# Reading a nanobody interface with a chemotaxis protein

The target is a chemotaxis protein from Azospirillum, possibly a single domain of it. The site is largely hydrophobic. It includes target L64 through D69, a segment from L114 to F116, and a patch formed by P43, V45, L144, L151 and L152 beside the acidic E148.

Target sequence: MAATASATRYVIFSVSGRTLALPADSVRRFLPLPQLDRPPAAPAVVAGLFRYQGRAVPVLRLDLLFGFDAATPELYAPLFLTDWDNRPLALLADRVFNILPIPDAERTAADPGLTFNGCAVATIPHGGPHDGGTATVIDPSRLLTEAEGRLLAAFQAMADERLARLGAPEPAGDPAGHPAEGAAEAAR

The binder is a nanobody of 117 residues, which starts out meeting the site through its CDR2 and CDR3 loops.

Starting binder: EVQLVESGGGLVQPGGSLRLSCAASGGTLSLDGVGWFRQAPGKEREFVAAIRWLFGTTAYADSVKGRFTISADNSKNTAYLQMNSLKPEDTAVYYCAKFSNLEWSDWGQGTLVTVSS

Folding the sequences together gives this model.
Amino acid sequence: MAATASATRYVIFSVSGRTLALPADSVRRFLPLPQLDRPPAAPAVVAGLFRYQGRAVPVLRLDLLFGFDAATPELYAPLFLTDWDNRPLALLADRVFNILPIPDAERTAADPGLTFNGCAVATIPHGGPHDGGTATVIDPSRLLTEAEGRLLAAFQAMADERLARLGAPEPAGDPAGHPAEGAAEAAR
Amino acid sequence: EVQLVESGGGLVQPGGSLRLSCAASGGTLSLDGVGWFRQAPGKEREFVAAIRWLFGTTAYADSVKGRFTISADNSKNTAYLQMNSLKPEDTAVYYCAKFSNLEWSDWGQGTLVTVSS
């Protein structure tokens, strides 16, 4: 009997028919896909930005980032709110299947040279509902190069600056007229 | 399935320049990433440069930054690696690969670059 076997919790999800996983501790929240504002000249991998807790958060299309077959995102598709370099970042997936503890002994390390920036770090044996096979573990901190992160930060800053110019004196936490952001802060 | 063929390698003196080509057939480079790698005798294959199309960005290994430039011509379905200020340690077989389905794949057969006096 393994008395102290260590395990890591994973979010197991799909993108374009592929079963992937993220360490659950890397995801601050799950959100349904909201309406997005897409600035002109945003990279194709950016689906758009949305307001969350007073900041613009870019949404990355994992299907495009990983070179999978692209598809139009479904209404309310799951977002994983995470961080890159202490900035909020949302990852768009197709479906969430499970959140499970997986014994660390069942994790098979991947060769980091086989994926861009070493972002696929392992496989685990708990695939999605259609394959019963493995899920590929993604390390969100390795999704972007430094240059790509700075590019996204520039779009976030421009979006935040536009809001400051248009609505600088706007009351925070409006009672019922603050649809998602202020009410989400209070009601969470 | 994409097939990649590298060309443009050869013998060059230190400080010289070469331009490598990576021609693709059976698919396109325009929606995916493309990268260059190299392998010197007795060493592991190492990353050199890549384009990530959907970000519009390039990445380079520290050892080549400022000397090598990756580019592409979508009308010719070809990626290029301009190599300037070549050093003897740049001697290697150079490979291109396509980034697709989360992996570098569809590796070409390689083209040899020799930098020696």

Numbering runs sequentially along each chain rather than following an antibody scheme. All structures and effects on binding here come from computation, not experiment. Each mutant is built on, and compared with, the best design so far, called the incumbent.

## Hydrophobic contacts of CDR2 and CDR3

A50->L + L102->M yields a binder predicted to grip the target less firmly than the incumbent, here the starting design. Binder L50 rests against target F116, which alanine only grazed. M102 keeps the backbone hydrogen bond to target F66 and still touches F66, F68 and I138, but gives up A120 and T136. Binder L54 also loses its packing against target A44. Flexible methionine may fit less snugly than leucine, though either edit could be responsible.

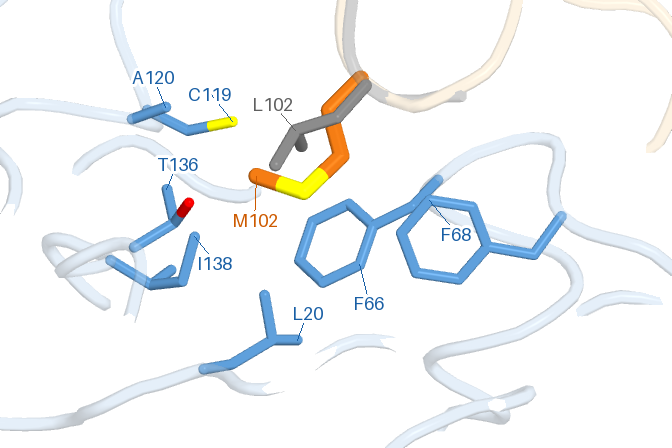
Binder L102->M near target F66, F68, A120, T136 and I138, with the old side chain gray, the new one orange and target residues blue. Dashes in these pictures mark polar contacts in a single prediction; the discussion ignores those that don't recur across predictions.

Introducing F55->M + W104->F lowers the predicted affinity. Binder F55 spreads across target P43, V45, L65, L144, E148, L151 and L152, whereas methionine reaches only V45, L65 and E148. F104 preserves tryptophan's backbone bond to target L114 and its packing on T115 and F116. The contacts therefore point to position 55, where a thin chain probably cannot replace a broad ring.

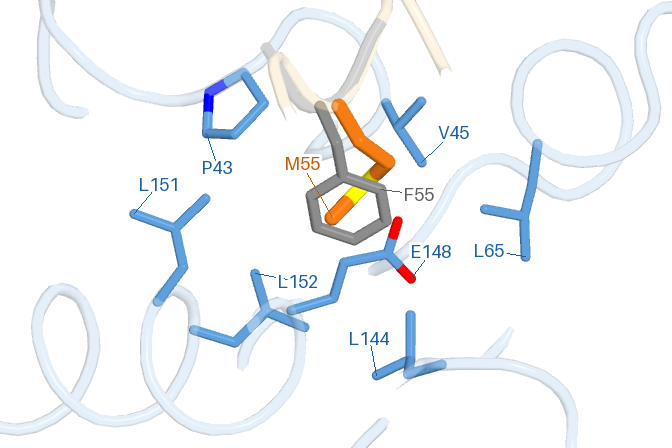
Binder F55->M among target P43, V45, L65, L144, E148, L151 and L152.

If L102->T + W104->V is engineered into the binder, the target is expected to find it a far looser partner. No reliable pose emerges, so the new contacts are unknown. Both edits shrink side chains that covered hydrophobic surface, around target F66 and F68 for one and F116 for the other, which plausibly leaves CDR3 poorly anchored.

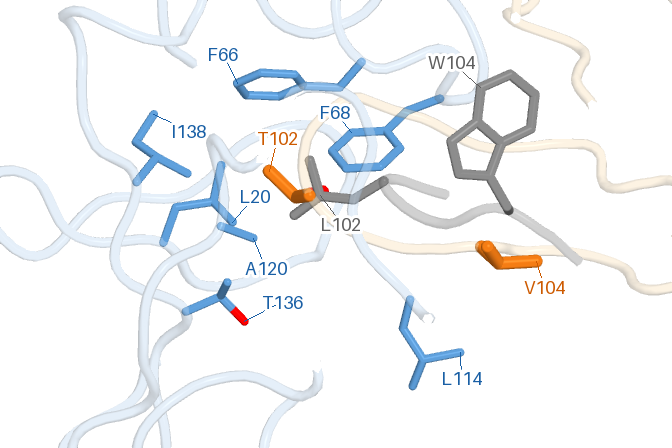
Binder L102->T + W104->V with target F66, F68, L114 and I138.

With A50->I + F55->V, predicted affinity falls far below the incumbent's. Again the complex cannot be modelled with confidence. Valine is probably too short to span the patch under binder F55, while isoleucine adds bulk near target F116. The two effects cannot be separated.

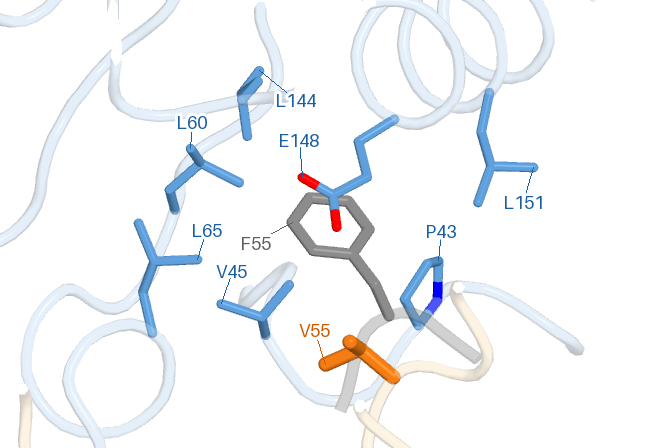
Binder F55->V, laid onto the earlier design's pose, near target P43, V45, L65, L144 and L151.

## Polar contacts and backbone pairing

The binder bearing E103->Q is predicted to engage the target about as tightly as the incumbent does. Glutamate only brushes target L114 and T115, and glutamine brushes L114 alone. The charge seems to matter little at this peripheral position, and the starting design remains the incumbent.

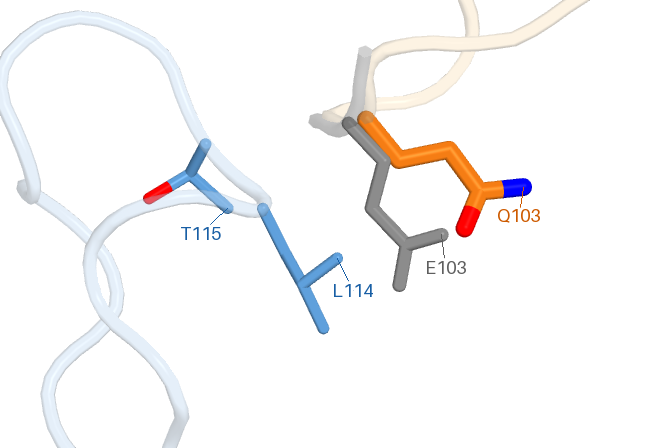
Binder E103->Q beside target L114 and T115.

For the binder carrying F99->Y + S100->K, the modelled association is favored over the incumbent's. Y99 retains the ring's packing on target F66, T115 and F116 and adds a hydrogen bond to the F116 backbone, as its hydroxyl allows. K100 lies against target G67 and bonds to its backbone, where serine made only glancing contact. Binder L102 trades target A120 for T115. Either new bond may contribute, and both edits are carried forward.

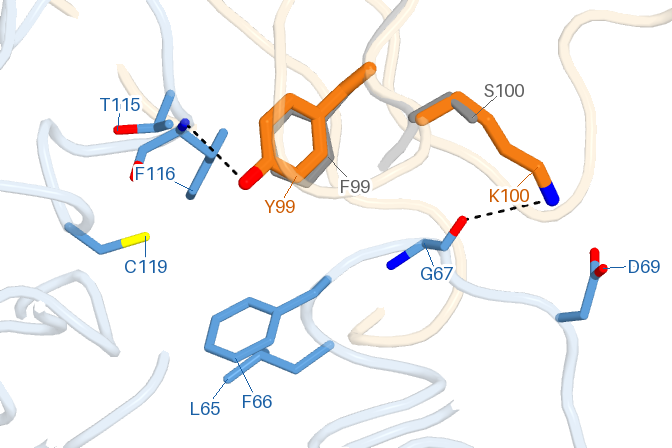
Binder F99->Y + S100->K with target F66, G67, D69, T115 and F116.

A50->N + R52->D gives a binder predicted to hold the target far less firmly, with no trustworthy pose. Binder R52 had packed on target L65 and F116, bonded to the L143 backbone and formed a salt bridge with E148. Aspartate is short and brings a negative charge toward that glutamate, a likely reason for the drop. Polar N50 may also suit target F116 poorly.

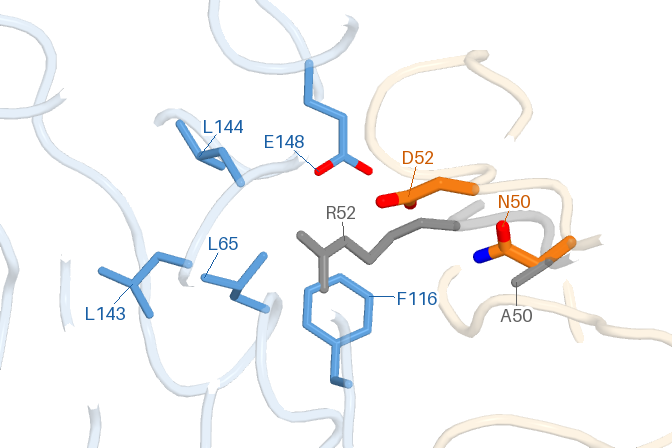
Binder R52->D + A50->N near target L65, F116, L143 and E148.

Introducing L54->V + E103->Q raises the predicted affinity. V54 keeps the backbone hydrogen bonds to target A44 and V45 and the contact with L64, while its packing shifts from A44 to V45. Q103 still only skims target L114, and binder K100 gains a salt bridge to target D69. Since E103->Q alone made little difference earlier, valine is the likelier cause, perhaps because its branched shape suits backbone pairing. This mutant becomes the incumbent, with both edits.

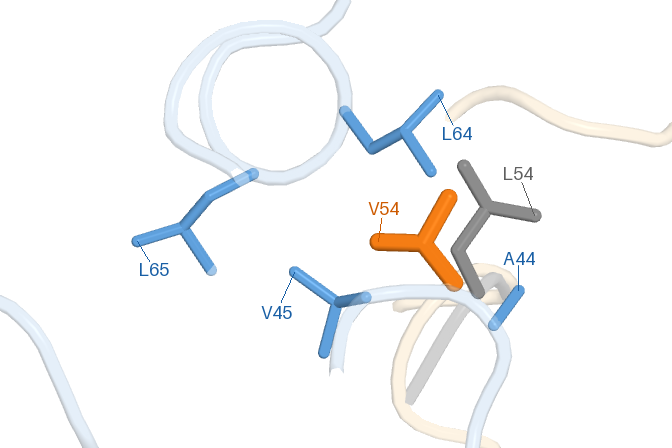
Binder L54->V beside target A44, V45, L64 and L65.

## The surface around target F66 and F116

If W104->Y is built in, the target is predicted to find the binder a much looser partner. Tryptophan bonds to the backbone of target L114 and covers L114, T115 and F116, but tyrosine touches only T115. Binder Y99 also loses its bond to target F116, and L102 its contact with T115. This lone edit shows how much depends on position 104. Phenylalanine kept the contacts here in an earlier background, so the hydroxyl may be as much of a problem as the smaller ring.

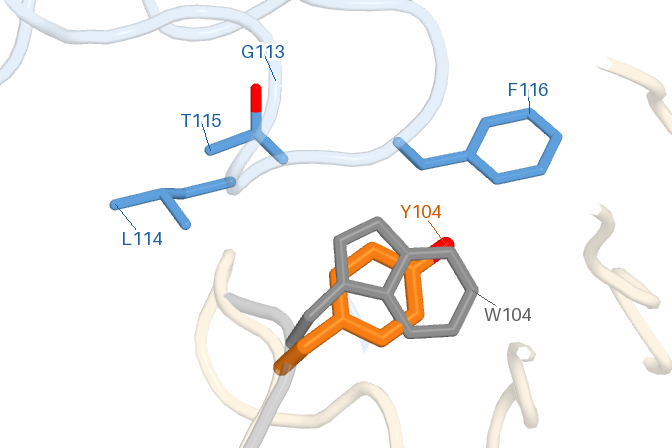
Binder W104->Y against target G113, L114, T115 and F116.

With K100->R + L102->I, predicted affinity is diminished relative to the incumbent. R100 keeps the salt bridge to target D69 but loses the bond to G67. I102 stays on target F66 and F68, exchanging T115 and I138 for C119 and A120, and binder Y99 loses its bond to target F116. Charge and hydrophobicity are conserved, which suggests that side-chain shape matters at one or both positions.

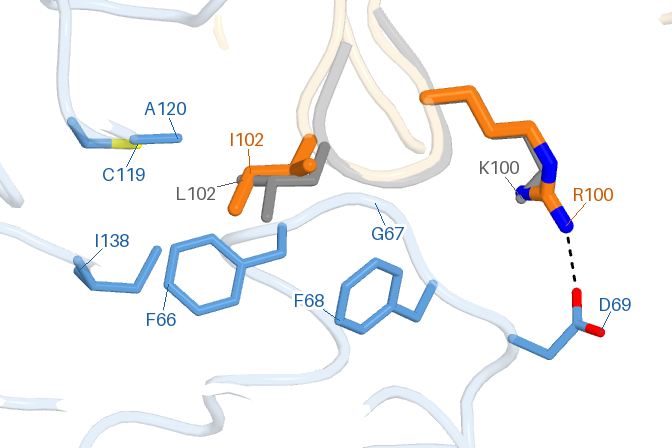
Binder L102->I + K100->R with target F66, F68, D69, C119, A120 and I138.

The binder bearing G33->A is expected to engage the target more tightly than the incumbent does. This CDR1 glycine has no stable contact, whereas alanine's methyl group packs on target F116. The methyl probably fills a small gap and may also stiffen the loop. The edit joins the incumbent.

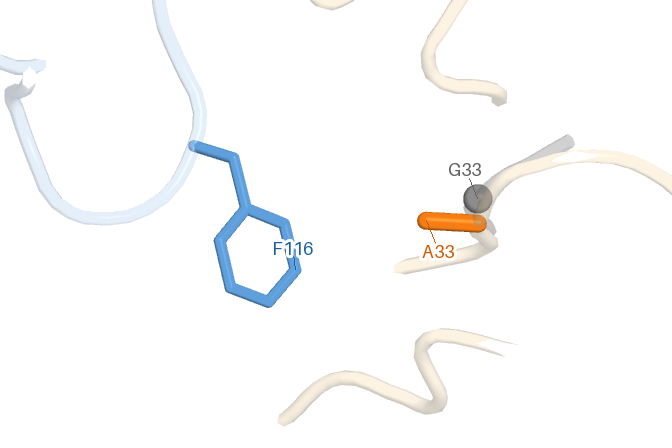
Binder G33->A next to target F116.

For the binder carrying N101->Q + L102->P, the computed association is strongly disfavored. Both positions still touch target F68, but their backbone hydrogen bonds disappear: from 101 to target F66 and G67, and from 102 to F66. Proline lacks an amide hydrogen and constrains the chain, so it may well disrupt this pairing. Binder D32 loses target G67, and A33 and A50 lose F116. New contacts from binder Q103 to target T115 and binder W107 to target L114 evidently do not compensate.

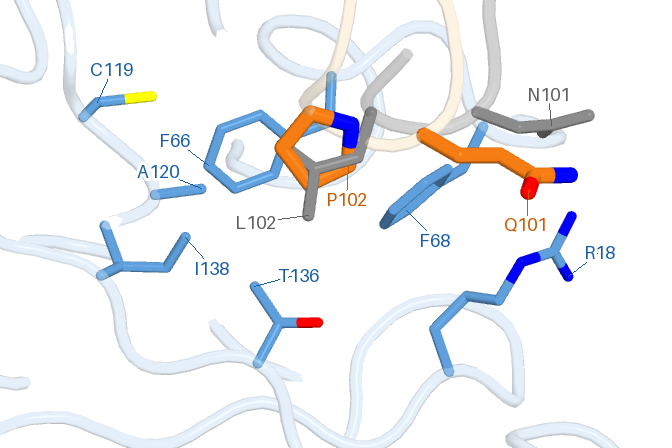
Binder L102->P + N101->Q near target R18, F66, F68, A120 and I138.

## Binder position 99 and its neighbors

Y99->K + K100->W yields a binder predicted to grip much less firmly. K99 still touches target F66 and F116 and bonds to the L65 backbone, but loses T115 and the bond to F116. W100 finds no lasting contact, forfeiting the salt bridge to target D69. Backbone bonds also vanish between binder V54 and target A44 and V45, and between binder N101 and target F66, suggesting that the disturbance spreads across both loops.

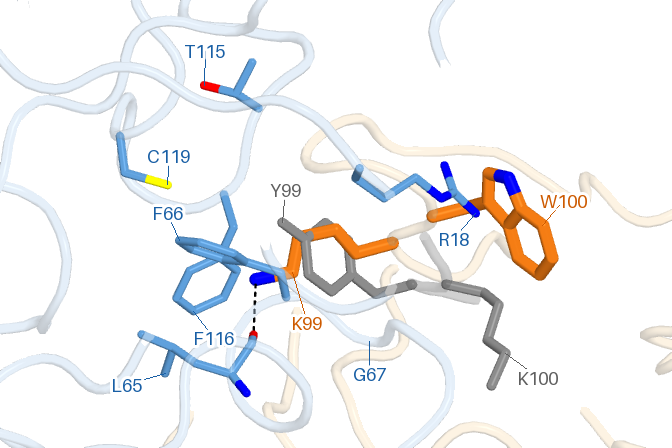
Binder Y99->K + K100->W with target L65, F66, G67, T115 and F116.

Introducing V54->L + Y99->F, which restores two starting residues, decreases the predicted affinity. F99 packs as tyrosine does but has no hydroxyl to bond with target F116. L54 loses both its packing and its backbone bond to target V45. Binder F55 slips off target L65 and L151, and binder D32 off target G67. This supports keeping valine and tyrosine without telling us which matters more.

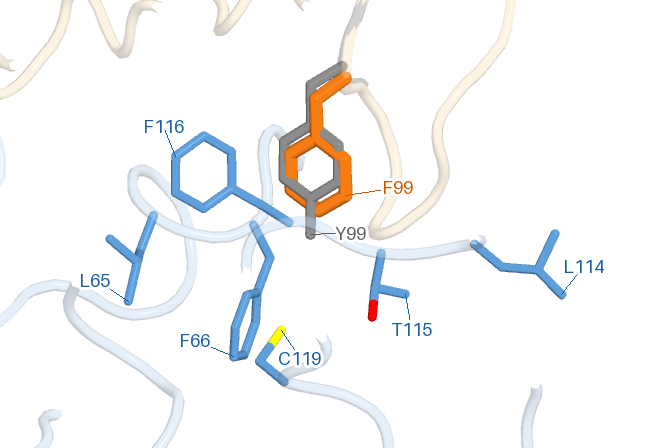
Binder Y99->F near target F66, T115 and F116.

If Y99->Q + N101->D is engineered in, the target is expected to find a looser partner. Q99 retains only target F66, leaving T115 and F116. D101 gains a salt bridge to target R18 and keeps the backbone bond to G67, but loses the bond to F66 and the packing on F68. The new charge pair apparently cannot repay the lost packing and hydrogen bonds.

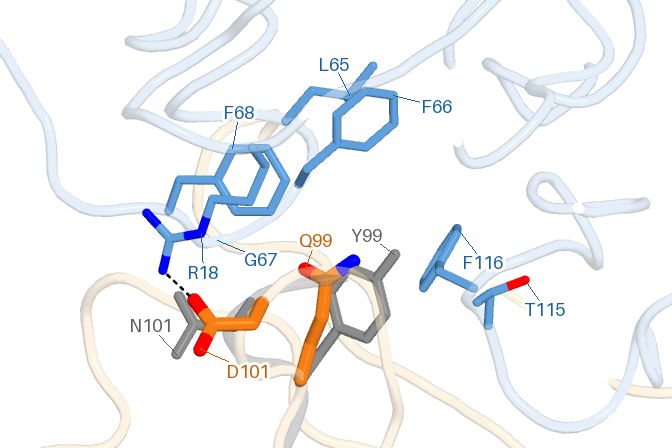
Binder Y99->Q + N101->D with target R18, F66, G67, F68, T115 and F116.

## The whole interface

The best design carries G33->A + L54->V + F99->Y + S100->K + E103->Q. Its interface is modelled with confidence, and it is predicted to bind far better than the starting design.

Final binder: EVQLVESGGGLVQPGGSLRLSCAASGGTLSLDAVGWFRQAPGKEREFVAAIRWVFGTTAYADSVKGRFTISADNSKNTAYLQMNSLKPEDTAVYYCAKYKNLQWSDWGQGTLVTVSS

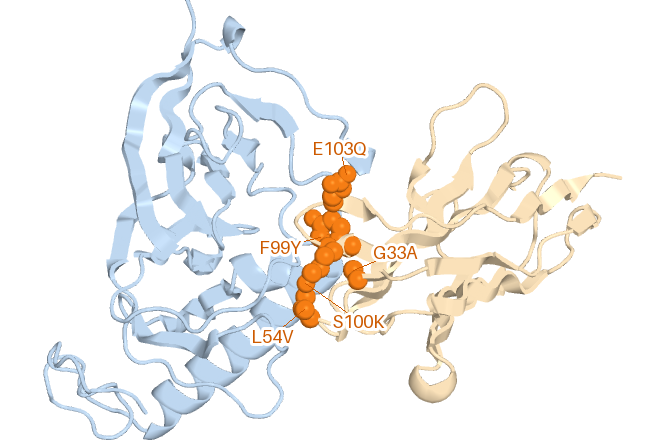
The final complex, with the target pale blue, the binder pale orange and side chains that differ from the start as orange spheres.

The predictions favor a binder that surrounds target F116 with small alanines at 33 and 50, tyrosine at 99 and tryptophan at 104. In CDR2, they favor a broad aromatic ring at 55 over the hydrophobic patch, valine at 54 pairing with target A44 and V45, and R52 and T57 facing target E148. In CDR3, they favor lysine at 100 near target D69, with N101 and L102 pairing along the backbone of target F66 and G67. Position 103 accepts either glutamate or glutamine.

The clearest single edit to avoid is tyrosine at 104. Paired edits also argue, less directly, against smaller side chains at 55, bulk at 50, a negative charge at 52, loss of the ring at 99 and replacement of L102, especially by proline or threonine.